How can a small helical protein cover a surface that mixes exposed hydrocarbon with charged side chains? That is the problem posed by this site on the lysozyme inhibitor LprI N-terminal domain-containing protein from Azohydromonas. Every structure here is computed, as is every verdict on whether binding rises, falls or holds.

Target: MVLKLSHLGAALLLAWAVGASAADIEPARCVAVLKLHSNDLAEQVKDGNAARRPELLQTLRQGAAFIGSAYLHDDLGDEDSAKDRLAAAEDEVRQLDAPQARALRTRCSTQADTLMQQAPGWQRKVVDHFAQARMKKLLQPPH

Starting minibinder: SDDEEELEELLEKAEQSMLNYMIILMSLFGDVDEDDEDAKKDPKKFFDDNWDDFKKDIKKLFKKKKKKKKKKKKK

A model of the two together, with the target as the first chain:
């Protein structure tokens, strides 16, 4: 790492690493914790806790924001590789205890909100449509 | 004209990127197989219903970019 940094690249990596090293959050870990949380919220809503519905919708928007940021910055790579990284991150998140998962989720939610505030309007419309459609599917009864 | 061809190419690339974005969301976060053609109907409908609005925004940016180029040439 150190031997290959350019002056401009070092400044960018240091700014990114300083923010990331305080939280040190890989985007795949954020998508994973938000996806798993959305699944848990959906089950609670289906069990009668309708008060969690707004949080479910926002959690879905937040996960989509991370994927959108990675896609638009060409950081996603090929889709099969992205799926493998997400699956591995989901396995890692499932190993966290409840306080650890909650801390990660809080950091990811804050970062996702920042991403959406900076996003162009068309991207926010895409994210909102996806979140609504995904929530509808998650809340469907099994066939 | 060259400007019309350039705009058409921009619109095609933008449409492809936005559609791919929704498909990737469905694949990675929505648990939808990329080969599931029935699941792809919702993204197509969404973009069909909203494409005129998206095109208007893209055309505005294209016209602003062309205005900037004309002002630079005159100076």
């Amino acid at each position: 790492m150190v031997l290959k940094l350019s002056h401009l690249g070092a400044a960018l990596l240091l700014a990114w690493a300083v923010g990331a090293s305080a939280a040190d959050i890989e985007p795949a870990r954020c998508v994973a914790v938000l996806k798993l949380h959305s699944n848990d919220l959906a089950e609670q809503v289906k069990d009668g806790n309708a008060a969690r519905r707004p949080e479910l919708l926002q959690t879905l928007r937040q996960g989509a924001a991370f994927i959108g940021s990675a896609y638009l910055h060409d950081d996603l790579g090929d889709e099969d590789s992205a799926k493998d990284r997400l699956a591995a991150a989901e396995d890692e998140v499932r190993q966290l205890d409840a306080p650890q998962a909650r801390a990660l989720r809080t950091r990811c939610s804050t970062q996702a909100d920042t991403l959406m505030q900076q996003a162009p309007g068309w991207q926010r419309k895409v994210v909102d449509h996806f979140a609504q459609a995904r929530m509808k599917k998650l809340l469907q009864p099994p066939h | 004209s060259d400007d019309e061809e350039e705009l058409e190419e921009l619109l095609e690339k933008a449409e492809q990127s936005m559609l791919n974005y929704m498909i990737i969301l469905m694949s990675l976060f929505g648990d939808v197989d990329e080969d599931d053609e029935d699941a792809k109907k919702d993204p197509k409908k969404f973009f069909d219903d909203n494409w005129d609005d998206f095109k208007k925004d893209i055309k505005k940016l294209f016209k602003k970019k062309k205005k900037k180029k004309k002002k630079k040439k005159k100076k």

Each step makes substitutions in the incumbent, the best binder so far, and is compared with it.

## Step 1

Q: What does leucine in place of the binder's Met18 do?

A: It is expected to reduce affinity sharply. Met18 rests on target Trp122, whereas the variant has no reliable pose. Branched leucine may lack the necessary reach.

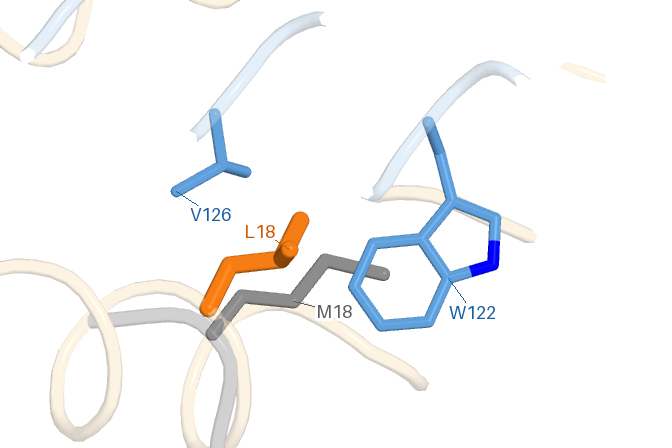
Leucine replacing Met18 near Trp122 and Val126, with the old side chain gray, the new orange and target residues blue. Throughout, dashed lines are the polar contacts of just the one model drawn; the text follows the consensus of the predictions, so the two can differ.

## Step 2

Q: How do tyrosine in place of Asn20 and glutamine in place of Ser27 fare?

A: The calculation strongly disfavors them. Asn20 touches target Tyr71, and Ser27 hydrogen-bonds to target Glu79 and Lys83. With no dependable model of the variant, the cause stays open.

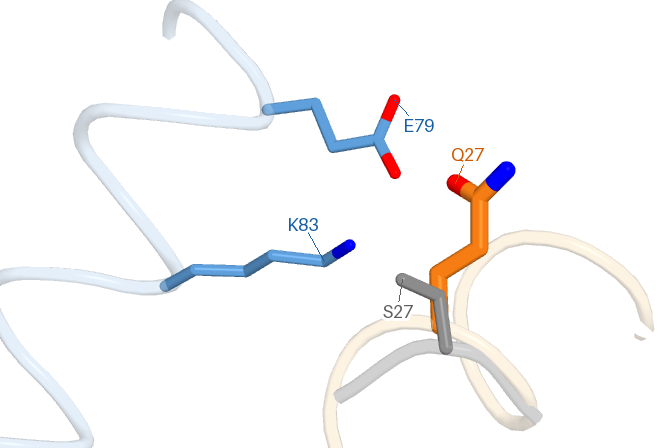
Glutamine replacing Ser27 near target Glu79 and Lys83.

## Step 3

Q: What about histidine in place of Ser27 and asparagine in place of Glu34?

A: Affinity is expected to fall. Histidine keeps the hydrogen bond to target Glu79 but not to Lys83. Asn34 removes a like charge near Glu79, yet makes no lasting contact. Neither can be blamed alone.

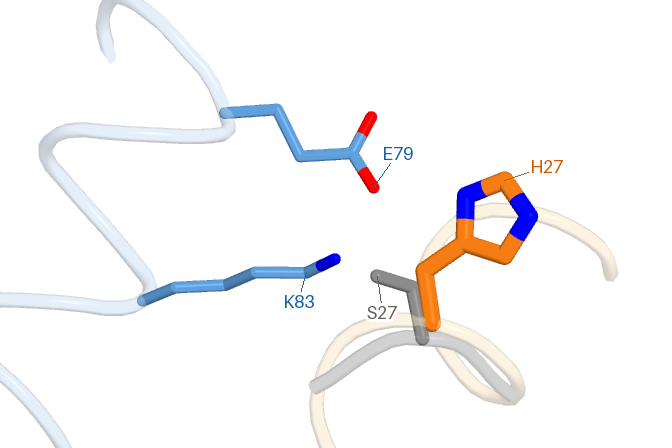
Histidine replacing Ser27 near target Glu79 and Lys83.

## Step 4

Q: What follows from tyrosine in place of Ile24 and leucine in place of Phe29?

A: The pair is expected to enhance affinity and joins the incumbent. Tyr24 keeps target Tyr71, trades Leu76 for Ile67 and Glu79, and hydrogen-bonds to the Gly77 backbone. Leu29 keeps target Ile67 and Phe130, leaves Val31, Lys35, Leu60 and Gly63, and gains Ala64 and a backbone hydrogen bond to Arg134. The pose also shifts, so credit is hard to divide.

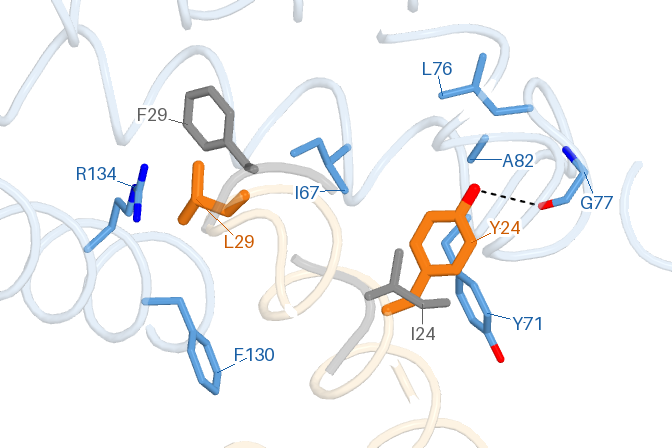
Tyr24 and Leu29 substitutions near target Ile67, Tyr71, Gly77, Phe130 and Arg134.

## Step 5

Q: What happens with tyrosine in place of Phe46?

A: A large drop in affinity is expected. Phe46, on the binder's second helix, lies against target Lys125, Val126 and His129. The variant finds no convincing pose, perhaps because the added hydroxyl is hard to accommodate.

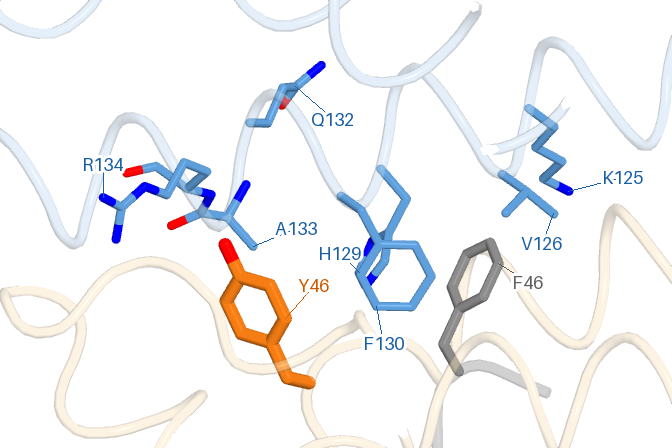
Tyrosine replacing Phe46, overlaid on the earlier pose near target Val126, His129 and Phe130.

## Step 6

Q: And asparagine in place of Phe46?

A: This is heavily disfavored by the calculation. Again no reliable pose emerges. A small amide probably cannot supply the nonpolar surface that the ring offers target Val126 and His129.

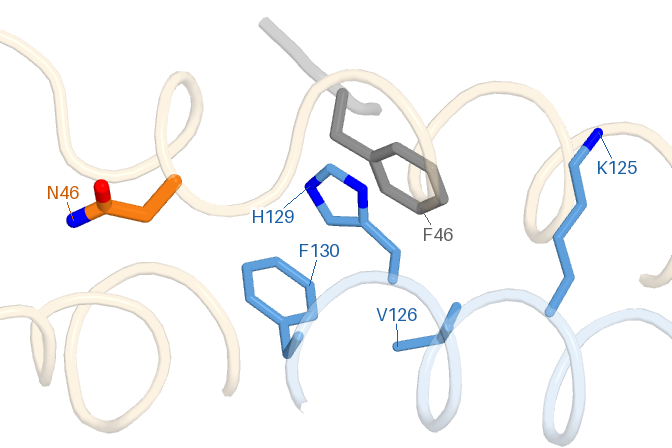
Asparagine replacing Phe46, overlaid on the earlier pose near target Lys125, Val126 and His129.

## Step 7

Q: How do glutamate in place of Pro43 and leucine in place of Phe46 compare?

A: They are expected to reduce affinity. Glu43 loses proline's contact with target Phe130. Leu46 meets target His129 and Phe130 but leaves Lys125 and Val126. The pose survives, suggesting that nonpolar character matters at 46.

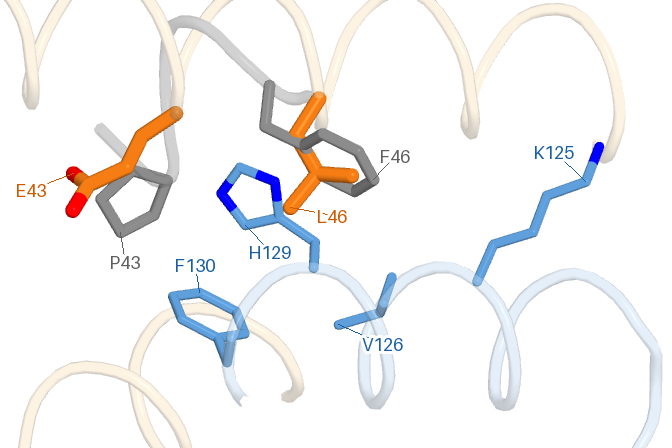
Glu43 and Leu46 substitutions near target Lys125, Val126, His129 and Phe130.

## Step 8

Q: What comes of glutamate in place of Leu28 and aspartate in place of Glu34?

A: Predicted affinity falls steeply. Leu28 nestles among target Ile67, Ala82, Lys83 and Leu86, and the variant cannot be placed with confidence. Burying a charge there is plausibly costly, though Asp34, still acidic like its predecessor near target Glu79, may contribute.

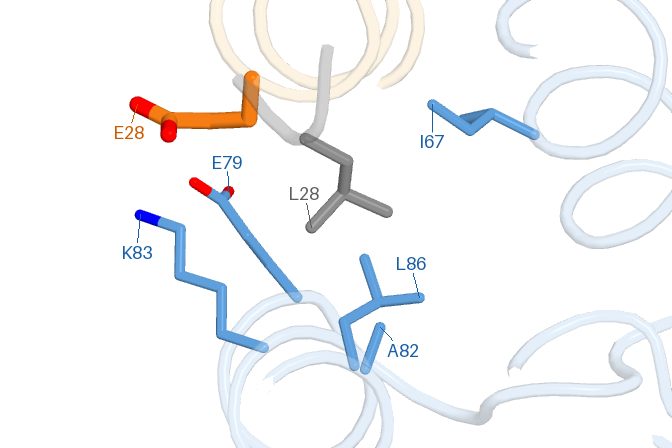
Glutamate replacing Leu28, overlaid on the earlier pose near target Ile67, Ala82 and Leu86.

## Step 9

Q: What does leucine in place of Tyr24 do?

A: The calculation disfavors it. Leucine still touches target Tyr71 and Glu79 but loses Ile67 and the hydrogen bond to Gly77. This lone substitution suggests that tyrosine's reach and hydroxyl are useful.

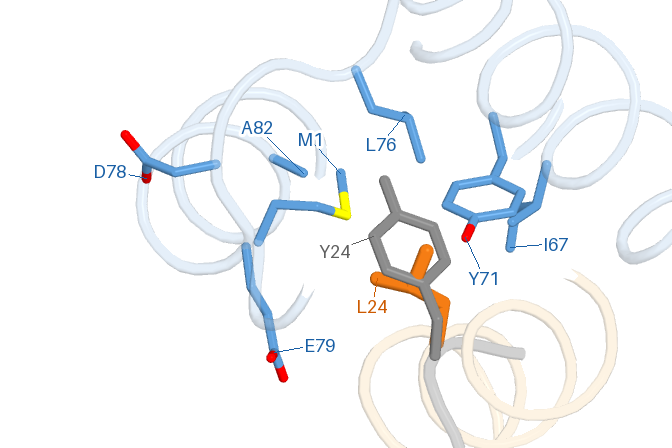
Leucine replacing Tyr24 near target Ile67, Tyr71 and Glu79.

## Step 10

Q: How about aspartate in place of Ser27 and tyrosine in place of Phe54?

A: Much weaker binding is expected. Ser27 bonds to target Glu79 and Lys83, and Phe54 leans on target Trp122. The variant yields no trustworthy pose, so either substitution could be responsible.

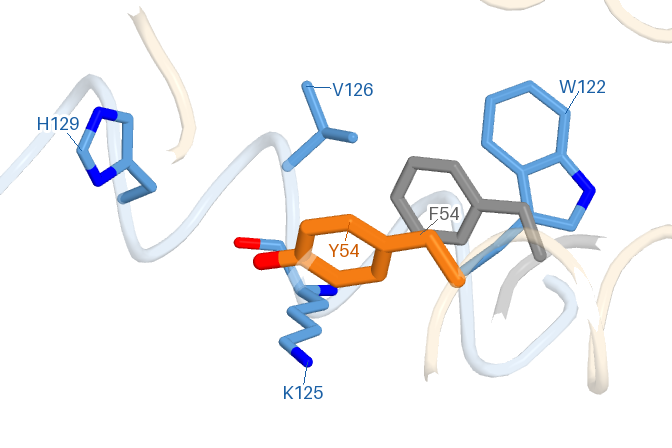
Tyrosine replacing Phe54, overlaid on the earlier pose near target Trp122 and Val126.

## Step 11

Q: What results from arginine in place of Tyr24 and leucine in place of Asp42?

A: The calculation strongly disfavors the pair. No credible pose remains. Tyrosine's ring is gone, and leucine's side chain cannot reproduce Asp42's hydrogen bond to target His129. Either loss may matter.

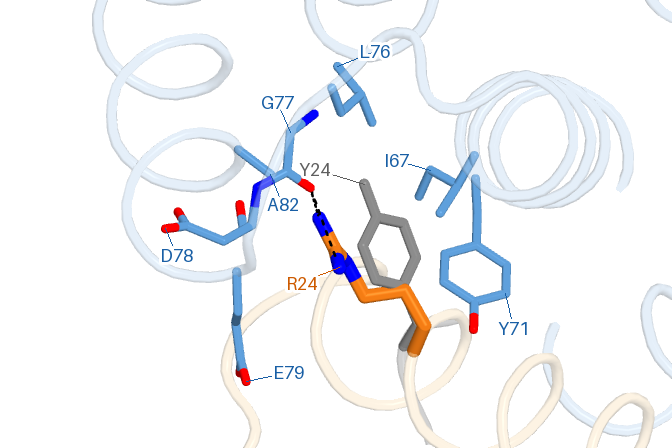
Arginine replacing Tyr24 near target Tyr71, Gly77 and Glu79.

## Step 12

Q: What does glutamate in place of Asp57 do?

A: It is expected to enhance affinity and is carried forward. Asp57, on the second helix, has no lasting contact. Glu57 lies against target Gly121 and Trp122 and hydrogen-bonds to their backbone. The extra methylene apparently brings the carboxylate within reach.

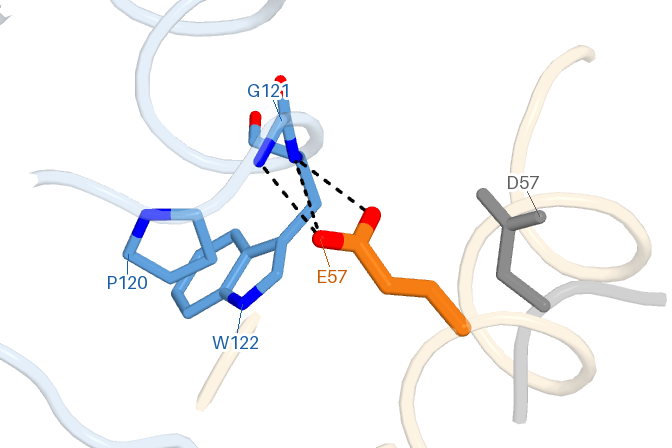
Glutamate replacing Asp57 near target Pro120, Gly121 and Trp122.

## Step 13

Q: How do tyrosine in place of Leu25 and glutamate in place of Asp31 fare?

A: They are expected to reduce affinity greatly. Leu25 fits among target Ala64, Ile67 and Phe130, while Asp31 pairs with target Lys35. The variant has no dependable pose. Crowding by tyrosine is plausible but not isolated.

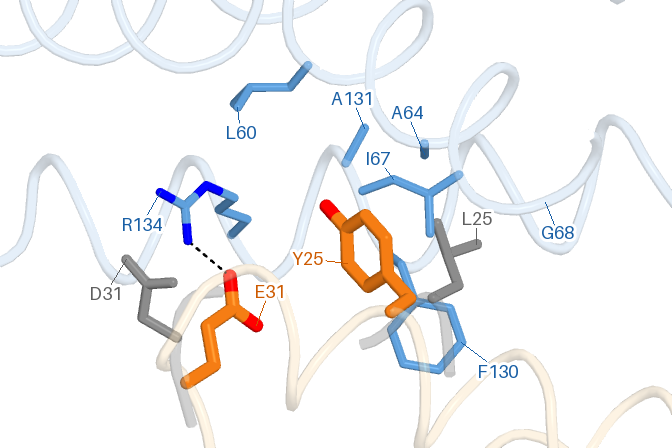
Tyr25 and Glu31 substitutions near target Ala64, Ile67, Phe130 and Arg134.

## Step 14

Q: What about tyrosine in place of Leu29 and alanine in place of Gly30?

A: The calculation disfavors them. Tyr29 gains a hydrogen bond to the target's Leu60 backbone but leaves Phe130. Ala30 only grazes target Arg134, losing glycine's backbone hydrogen bond, and binder Asp31 parts from target Lys35. These losses may outweigh the gains.

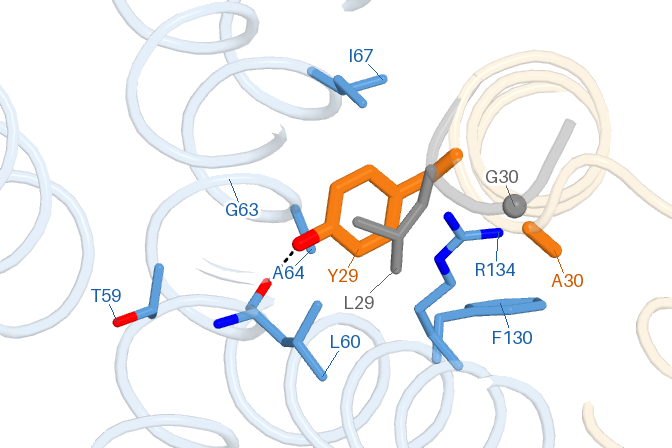
Tyr29 and Ala30 substitutions near target Leu60, Ile67 and Arg134.

## Step 15

Q: What happens with threonine in place of Met22?

A: Affinity is expected to decline. Both residues touch target Val126 and Phe130, so the local contacts do not explain it. Shorter, more polar threonine may cover this patch less well.

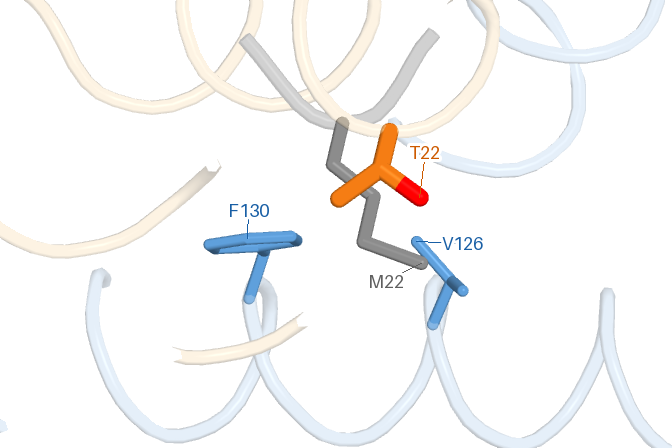
Threonine replacing Met22 near target Val126 and Phe130.

## Step 16

Q: What follows from glutamate in place of Ser27 and methionine in place of Leu28?

A: Predicted affinity is essentially unchanged, and the incumbent stays. Glu27 forms a salt bridge with target Lys83 but sits near like-charged Glu79, effects that may cancel. Met28 keeps leucine's partners.

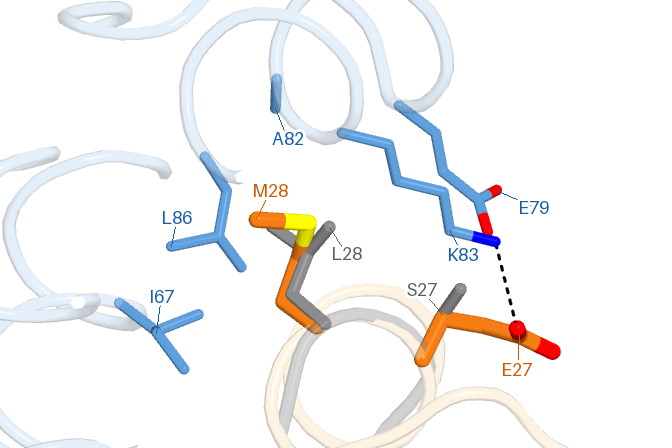
Glu27 and Met28 substitutions near target Ile67, Glu79, Lys83 and Leu86.

## Step 17

Q: How do glutamine in place of Tyr21 and tyrosine in place of Lys65 compare?

A: The calculation weighs heavily against them. Gln21 keeps target Gly68 and Tyr71 and bonds to Gln123, but loses Leu72, Trp122 and Val126. Position 65 goes from brushing target Trp16 to touching Leu8, and the pose moves. Losing the ring at 21 is the likelier cause.

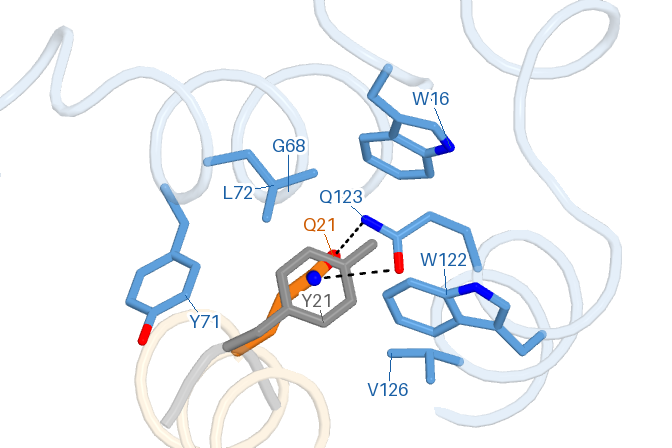
Glutamine replacing Tyr21 near target Tyr71, Leu72, Trp122 and Val126.

## Step 18

Q: What comes of isoleucine in place of both Leu25 and Ser27?

A: The pair is favored by the calculation and enters the incumbent. Ile25 adds target Gly68 to leucine's contacts. Ile27 only skims target Glu79 and Lys83, so serine's hydrogen bonds appear dispensable. Binder Asp31 gains a salt bridge to target Arg134. Neither substitution can claim the gain alone.

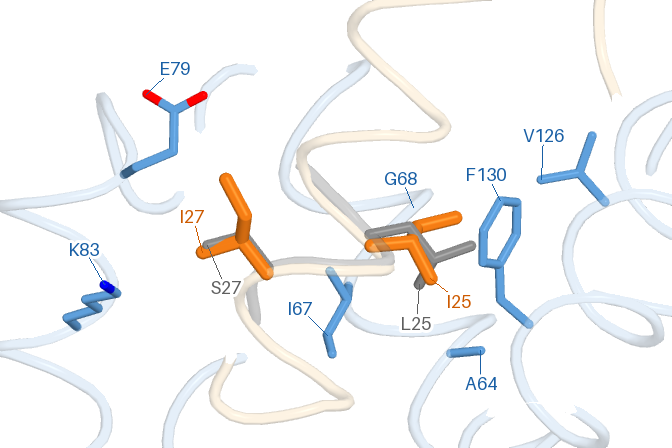
Ile25 and Ile27 substitutions near target Ala64, Gly68, Glu79 and Lys83.

## Step 19

Q: What do glutamate in place of Asp2 and methionine in place of Glu6 do?

A: Affinity is expected to hold about level, so neither is kept. These positions, early in the binder's first helix, make no stable target contact before or after.

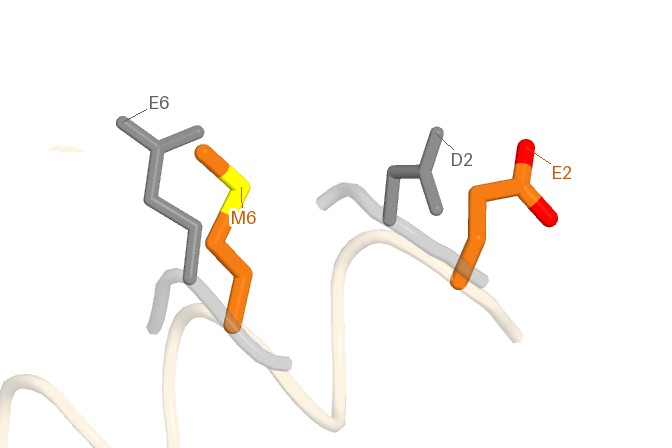
Glu2 and Met6 substitutions, with no target residue close enough to draw.

## What this target wants

The best design, from step 18, carries Tyr24, Ile25, Ile27, Leu29 and Glu57 and is strongly favored over the start by the calculation.

Final sequence: SDDEEELEELLEKAEQSMLNYMIYIMILLGDVDEDDEDAKKDPKKFFDDNWDDFKKEIKKLFKKKKKKKKKKKKK

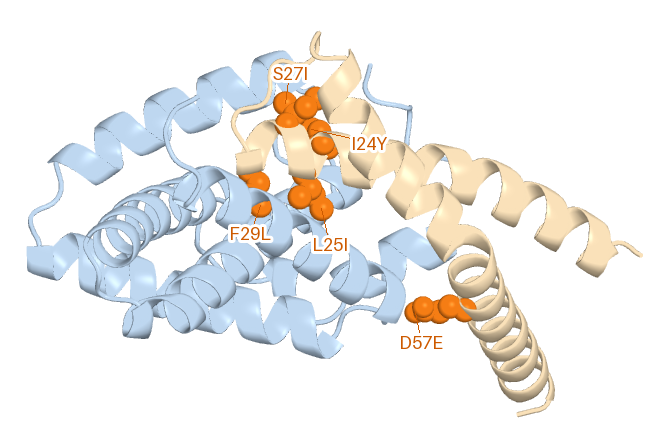
The final complex, target pale blue and binder pale orange, with side chains that differ from the start as orange spheres.

The predictions favor a largely nonpolar first helix covering target Ile67, Tyr71, Trp122, Val126 and Phe130. On the binder, that means methionine at 18 and 22, tyrosine at 21 and 24, and aliphatic side chains at 25, 28 and 29. The second helix needs phenylalanine at 46.

Polar contacts border this core. The predictions favor binder Glu57 reaching the target's Gly121 and Trp122 backbone, and the best model retains binder Gly30 and Asp31 at target Arg134 and binder Asp42 at target His129. Position 27 needs no side-chain hydrogen bond.

They argue against leucine at 18 or 24, threonine at 22 and polar groups at 46. On the weaker evidence of paired substitutions, they also discourage charge at 24 or 28, tyrosine at 25 or 29, and removing the ring at 21.